# Designing a minibinder against Ehrlichia ribosome-binding factor A

A phenylalanine on one helix of Ehrlichia ribosome-binding factor A was the landmark of this site, an aromatic ring among aliphatic and charged neighbours. The binder was an 89-residue helical miniprotein.

Target sequence: MIYKSESFRNLKVASVLNRAISRVLMQDICLFNSHITISKVEVSSDIRDATVFVIISQECSDKEALIKELNDSSYFIRKAIFSYVDLRYIPRLYFKLDYCFDNLVRVNQILESK

Starting binder: SAEAIVNVIRQMLRNGFSKERIIDALRDVTRRMEHEPRIAEILREAVRRLENGESVEDTAQKFAEAMRRLGSGSIRIAYMLNQWMQANQ

The two are predicted to dock like this:
């Protein structure tokens, strides 16, 4: 099993990042009344990049604008994480919408159509 | 997005910061944003509104709306204001 140690390390980094990024968004950027939730974090095999999937409430009128702002601020978010994690290197952060909930709503609408 | 700015300013009020100290925070962030003149001007307008007697809450809402129209920078400003608040408690 030549992947086990890297796989466990990547999963641990993803879990650490999930918790730290959630804390930064809520406490340090003050998005605590925001309609945003981190659904998962995926870390690249070399731990240089991390994709942060977010669910944004349907009450938000422009989810893509929020994602763009998060990505434009990814450098500042990455710096804020340093105070919450014990990692030698924090991956670059890329924020993406998690469409899982939206996909489920679209499937239900198709099944209910007349 | 710009909701972060309103949230941090409300947190400053909850933590007992006076209008004068909130002005000090906004001036510090303005100096840090001088390389982005459109953001710096929005920040200067927020300071002017507070100095002219407008309430912190009304100013925060108008500040956030101006930043929403600009379309970028709200997260960075909220972060800088929060850092200032924690350093000056």
């Amino acid at each position: 099993m030549i992947y086990k140690s890297e796989s466990f390390r990547n999963l641990k980094v993803a879990s650490v990042l999930n918790r730290a990024i959630s804390r930064v968004l809520m406490q340090d950027i003050c998005l605590f009344n925001s309609h945003i939730t981190i659904s998962k974090v995926e870390v690249s095999s070399d731990i240089r990049d991390a994709t942060v999937f977010v669910i944004i409430s349907q009450e938000c009128s422009d989810k893509e604008a929020l994602i763009k702002e998060l990505n434009d601020s990814s450098y500042f978010i990455r710096k804020a994480i340093f105070s919450y994690v014990d990692l030698r290197y924090i991956p670059r952060l890329y924020f993406k919408l998690d469409y899982c909930f939206d996909n489920l709503v679209r499937v239900n609408q198709i099944l209910e159509s007349k | 997005s710009a909701e972060a700015i309103v949230n941090v300013i409300r947190q400053m009020l909850r933590n007992g910061f006076s209008k004068e100290r909130i002005i000090d925070a906004l001036r510090d962030v303005t100096r840090r944003m001088e390389h982005e003149p459109r953001i710096a001007e929005i920040l200067r307008e927020a300071v002017r509104r507070l100095e002219n007697g407008e309430s912190v809450e009304d100013t925060a809402q108008k500040f956030a709306e101006a930043m929403r129209r600009l379309g970028s920078g709200s997260i960075r400003i909220a972060y800088m204001l929060n850092q200032w608040m924690q350093a000056n408690q």

All structures and outcomes here came from computed predictions, and no affinity was measured.

Initially, binder helix 1 lay against the target's Ile29 to Phe32, while helix 5 reached target residues including Asp28, Glu69 and the landmark Phe76. Each variant was built from and compared with the reference, the best design so far. Substituted residues always belong to the binder, and their contact partners to the target.

## Variant 1: A4D

Ala4 in helix 1 rested against the target's Ile29 and Leu31. With aspartate there, the variant scored below the reference and had no reliable pose. Placing a charge beside these hydrophobic loop residues was probably costly.

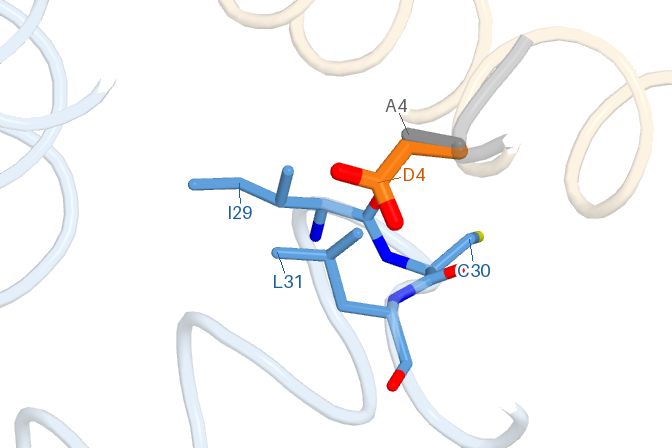
A4D overlaid on the reference pose near Ile29, Cys30 and Leu31, with the old side chain gray, the new one orange and target residues blue. Here and below, any dashes link polar atoms that lie close in one sampled model; the text goes by what most predictions agree on, which may be fewer bonds.

## Variant 2: N7G, R76E and M80L

Asn7 hydrogen-bonded to the Cys30 backbone and touched Phe32, Arg76 lay against Phe76, and Met80 had no steady partner. The modelled interface deteriorated, leaving the placement uncertain. Glycine's missing side chain or the charge reversal could have contributed.

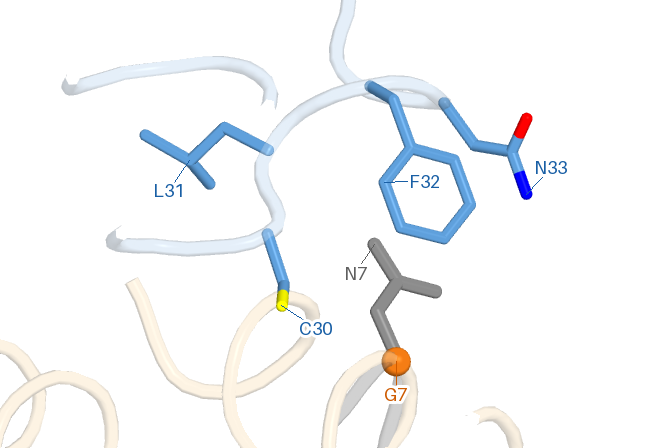
N7G overlaid on the reference pose beside target Cys30 to Asn33.

## Variant 3: A4F, Y79E and N82H

Ala4 touched Ile29 and Leu31; in helix 5, Tyr79 met Asp28, Ile29 and Ala80, and Asn82 met Asp28. This combination was inferior by the score and could not be placed confidently. Glutamate may have suited neither the hydrophobic surface nor the acidic Asp28, though its effect was not isolated.

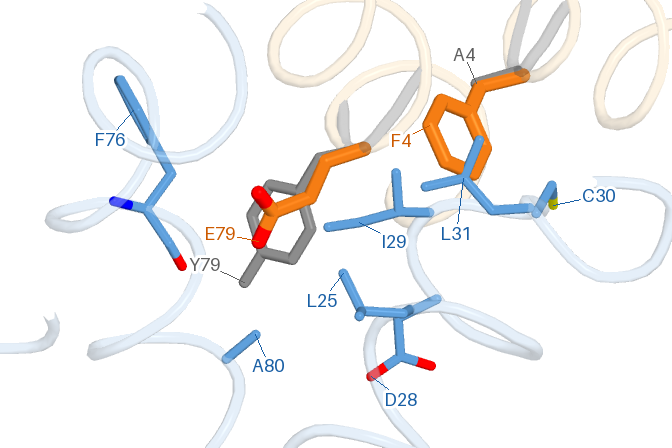
Y79E and A4F overlaid on the reference pose near target Asp28, Ile29, Leu31 and Ala80.

## Variant 4: S74A, Y79F and N82R

Ser74 made a backbone hydrogen bond to Glu69, Tyr79 contacted Asp28, Ile29 and Ala80, and Asn82 touched Asp28. The variant scored above the reference and replaced it.

The pose shifted, but Ala74 kept the backbone bond. Phe79 settled against Val24, Ile29, Phe76, Ile77 and Ala80, while Arg82 formed a salt bridge with Asp28 and hydrogen-bonded to its backbone. Binder Gln11 also bonded to that backbone, although binder Asn7 lost Phe32. Removing the hydroxyl plausibly let the ring enter a nonpolar patch while arginine complemented the acid beside it, but the gain belonged to the three substitutions together.

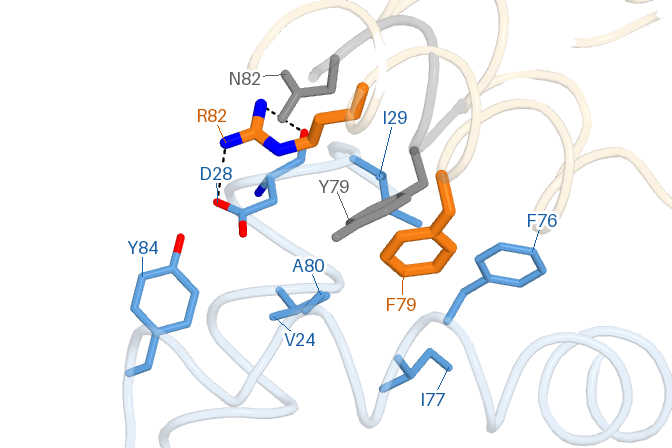
Y79F and N82R with target Val24, Asp28, Ile29, Phe76 and Ile77.

## Variant 5: E3R, R32A and A78K

Glu3 in helix 1 hydrogen-bonded to Ser34 and the Asn33 backbone, Arg32 in helix 2 grazed Phe76, and Ala78 had no lasting contact. The result scored far below the reference, without a dependable pose. Disruption of the Glu3 bonds was one possible cause.

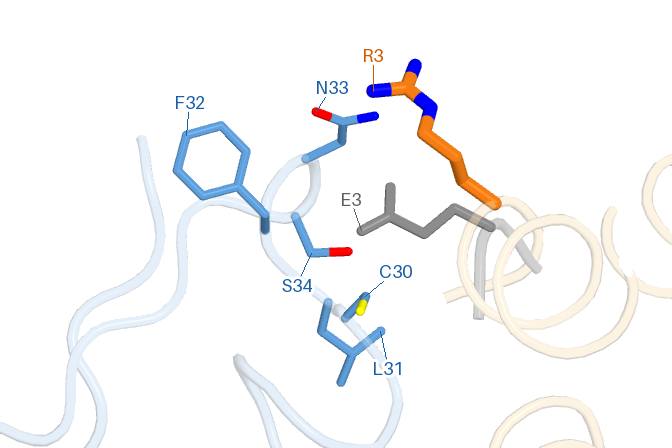
E3R overlaid on the reference pose near target Asn33 and Ser34.

## Variant 6: A74F

Ala74 in helix 5 bonded to Glu69 through its backbone. With phenylalanine, the modelled interface deteriorated sharply, and no trustworthy pose emerged. Such a close backbone approach probably left little room for a ring.

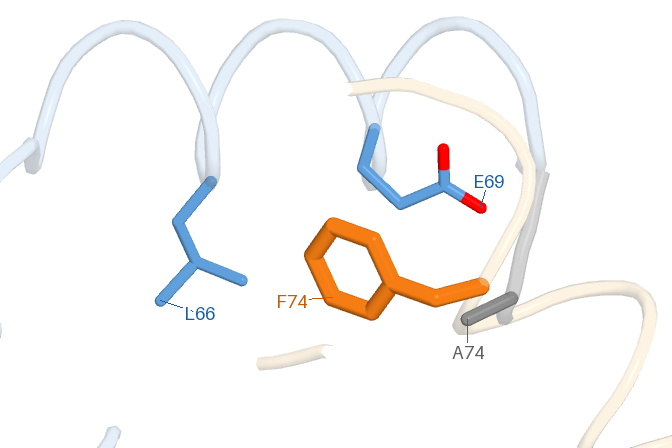
A74F with target Leu66 and Glu69.

## Variant 7: R32P, R76D and F79W

Arg32 brushed Phe76, Arg76 lay along Asp72, Ser73 and Phe76, and Phe79 occupied the nonpolar patch. The variant was far inferior by the score, its placement unresolved. Proline could have distorted helix 2, aspartate could have repelled Asp72, and tryptophan may have been too large.

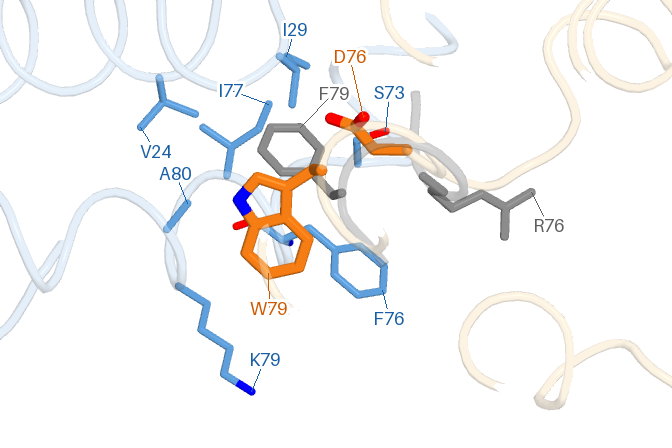
F79W and R76D overlaid on the reference pose near target Val24, Ile29, Ser73 and Phe76.

## Variant 8: A74M

Methionine replaced Ala74, the backbone partner of Glu69. This design scored far below the reference and lacked a reliable pose. Since a flexible chain fared like the rigid ring, size was the likely problem.

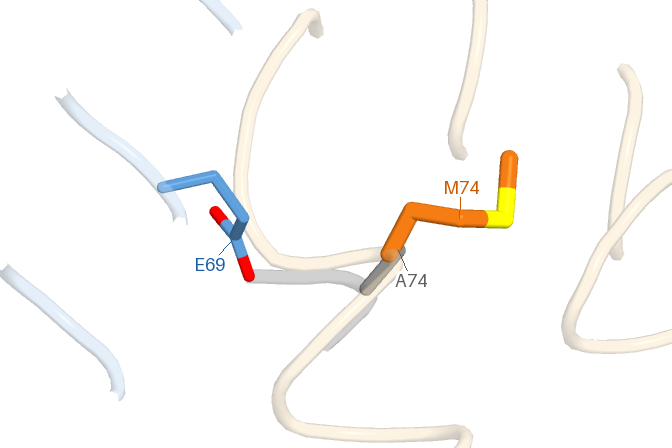
A74M beside target Glu69.

## Variant 9: I75Y

Ile75 in helix 5 sat against Glu69 and Ser73, with a backbone bond to Glu69. Tyrosine proved far inferior by the score, and its contacts could not be established. The longer aromatic group may have crowded the target helix.

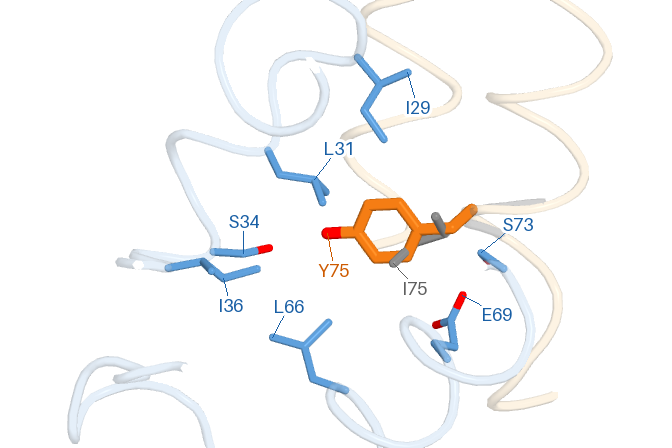
I75Y overlaid on the reference pose near target Leu66, Glu69 and Ser73.

## Variant 10: F63L

Phe63 in helix 4 had no steady contact with the target. The modelled interface improved, and F63L was carried forward. Leucine had no steady partner either, so contacts did not explain the gain.

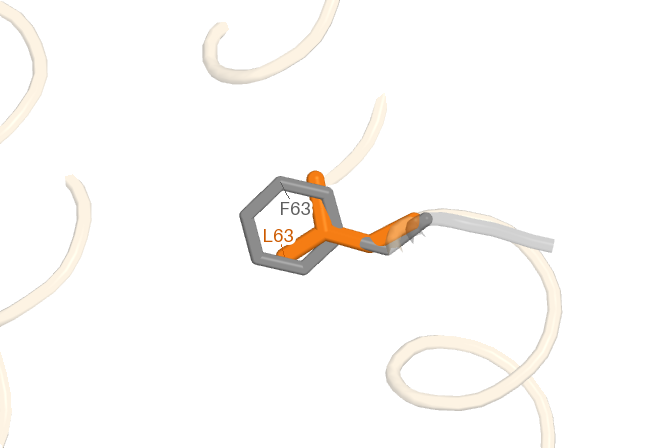
F63L, with no target residue near enough to draw.

## Variant 11: R21K, Q83E and W84Y

Gln83 in helix 5 lightly touched Phe76 and Lys79, whereas neighbouring Trp84 and Arg21 in helix 2 had no persistent partners. Scoring far above the reference, this variant took its place.

Glu83 lay against Phe76 and formed a salt bridge with Lys79, while Lys21 and Tyr84 made no steady contact. Elsewhere, binder Glu3 lost its bond to the Asn33 backbone, and binder Arg76 its backbone bond to Ser73. The new charge pair was the most visible explanation, though it was not tested alone.

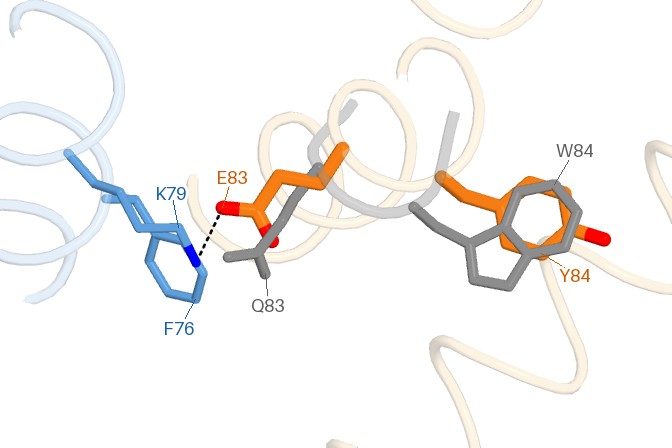
Q83E and W84Y with target Phe76 and Lys79.

## Variant 12: A4L, F79Q and E83R

Ala4 now only grazed Ile29 and Leu31, Phe79 filled the nonpolar patch, and Glu83 paired with Lys79. The modelled interface deteriorated greatly, with no dependable pose. A polar amide in the patch and a positive charge facing Lys79 were both plausible liabilities.

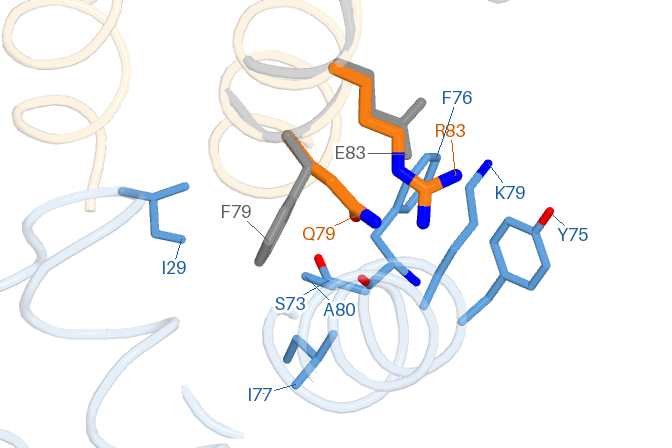
F79Q and E83R overlaid on the reference pose near target Ile29, Phe76 and Lys79.

## Variant 13: R76P

Arg76 stretched across Asp72, Ser73 and Phe76. The proline variant scored far below the reference. Pro76 reached only Asp72, and binder Ile75 lost Ser73, suggesting both insufficient reach and a disturbed helix 5.

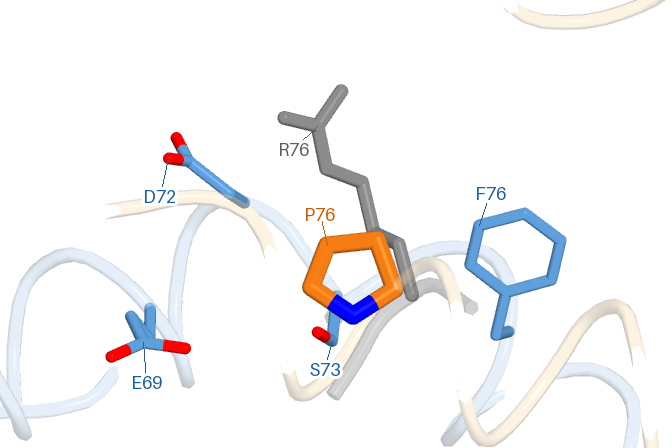
R76P with target Glu69, Asp72, Ser73 and Phe76.

## Variant 14: E3D, A4R and R82N

Glu3 hydrogen-bonded to Asn33, Ala4 skimmed Ile29 and Leu31, and Arg82 paired with Asp28. By the score this set was far inferior, and its pose was uncertain. A bulky charge beside the hydrophobic loop may have compounded the removal of Arg82.

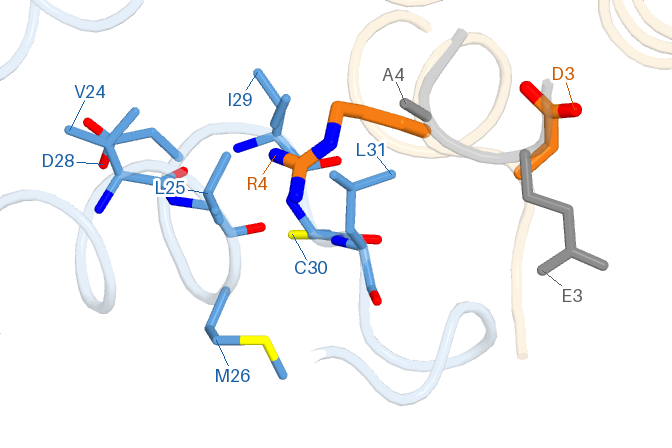
A4R and E3D overlaid on the reference pose near target Ile29, Cys30 and Leu31.

## Variant 15: E3N, R82L and E83T

Glu3 bonded to Asn33, while Arg82 and Glu83 made salt bridges with Asp28 and Lys79, respectively. The variant scored about level with the reference, which was retained.

Asn3 only brushed Asn33, but Leu82 rested on Asp28 and Ile29, Thr83 met Phe76, Lys79 and Ala80, and binder Phe79 gained Leu25. Added packing may have offset the lost polar interactions, suggesting that the salt bridges were replaceable.

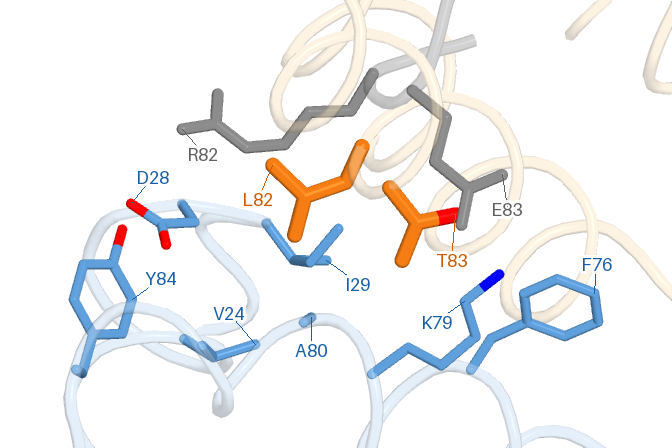
R82L and E83T with target Asp28, Ile29, Phe76, Lys79 and Ala80.

## Variant 16: R76H, M80I and R82H

Arg76 spanned Asp72, Ser73 and Phe76, Met80 now touched Phe76, and Arg82 engaged Asp28. A large deterioration of the modelled interface followed. His76 kept only Phe76, which Ile80 also touched, and His82 met Asp28 and Ile29 without a salt bridge. The shorter, largely neutral histidines probably replaced the arginines poorly, although no substitution was isolated.

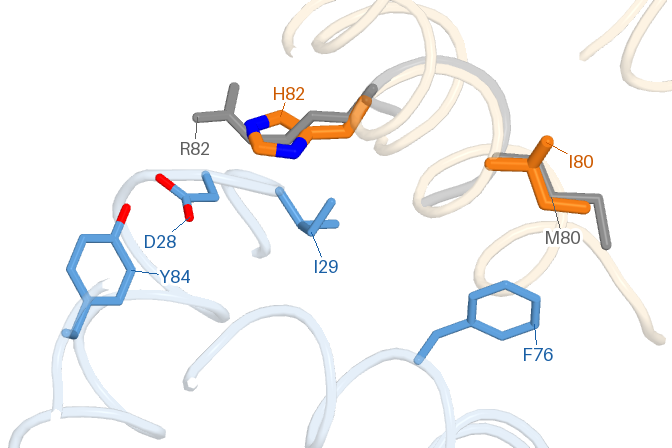
R82H and M80I with target Asp28, Ile29, Phe76 and Tyr84.

## Variant 17: F79I

Phe79 contacted Val24, Ile29, Ser73, Phe76 and Ile77. With isoleucine, the design scored far below the reference. Ile79 no longer reached Val24 or Ser73, and binder Glu83 lost Phe76 and its salt bridge, although binder Ile75 and Ala78 gained some packing. The patch apparently required the ring's shape and reach as well as its hydrophobicity.

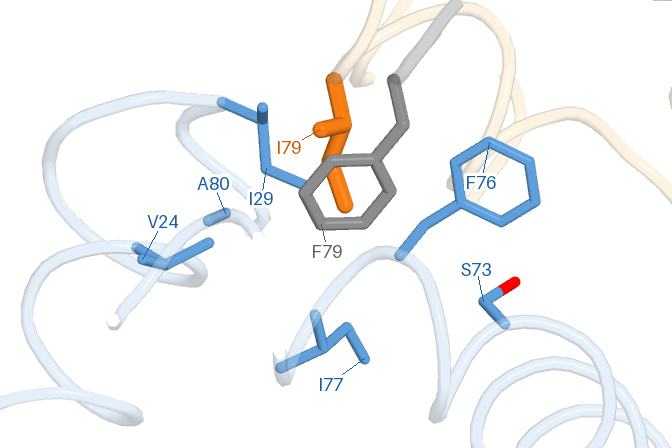
F79I with target Val24, Ile29, Ser73, Phe76 and Ile77.

## Variant 18: R82A

Arg82 held Asp28 through packing, a salt bridge and a bond to its backbone. Alanine was far inferior by the score. It made no steady contact, so the likely cause was losing these interactions with nothing in return.

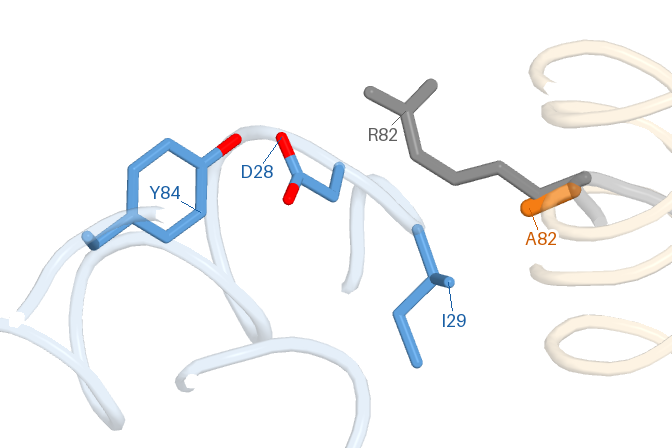
R82A with target Asp28, Ile29 and Tyr84.

## Variant 19: R82N

Asparagine replaced Arg82, the charged partner of Asp28. The variant scored below the reference. Asn82 still touched Asp28 but without the polar bonds, and binder Gln11 lost its bond to that residue's backbone. The remaining packing may explain why the penalty was milder than with alanine.

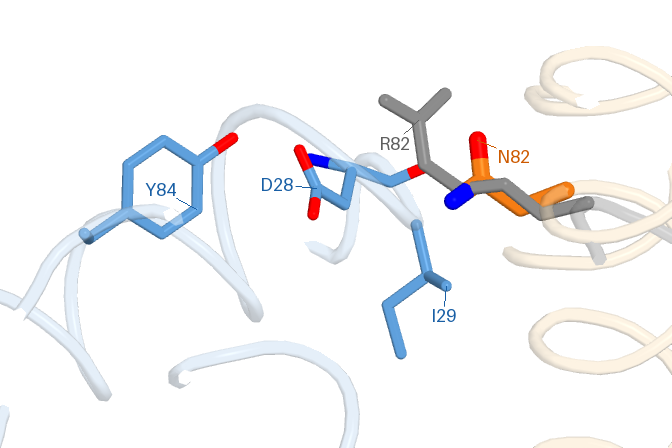
R82N with target Asp28, Ile29 and Tyr84.

## The resulting design

The best design was variant 11, carrying R21K, F63L, S74A, Y79F, N82R, Q83E and W84Y. It scored far above the start, and its interface was predicted with confidence.

Final sequence: SAEAIVNVIRQMLRNGFSKEKIIDALRDVTRRMEHEPRIAEILREAVRRLENGESVEDTAQKLAEAMRRLGSGAIRIAFMLREYMQANQ

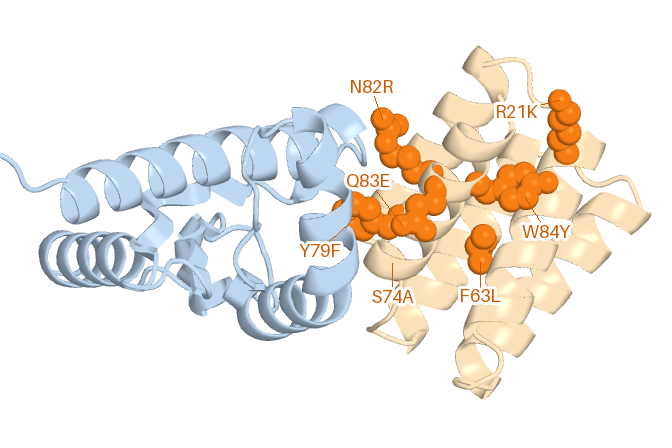
The final complex, with the target pale blue, the binder pale orange and side chains that differ from the start as orange spheres.

## What this target wanted from a binder

The predictions favored an interface carried by helix 5, with phenylalanine at binder position 79 against target Val24, Ile29, Phe76 and Ile77. Around it, they favored the long Arg76 across target Asp72 to Phe76, Arg82 facing Asp28, and Glu83 facing Lys79. Leucine at 82 with threonine at 83 was a comparable alternative when accompanied by E3N. Near target Glu69, a small residue at 74 and isoleucine at 75 were preferred. Helix 1 added hydrogen bonds from Glu3, Asn7 and Gln11 to target Asn33, Cys30 and Asp28, respectively.

In the binder, the predictions disfavored aspartate at 4, bulk at 74, tyrosine at 75, proline at 76, isoleucine at 79, and alanine or asparagine at 82. Acidic residues at 76, and glutamate, glutamine or tryptophan at 79, also looked unfavorable, but were seen only in combination with other substitutions.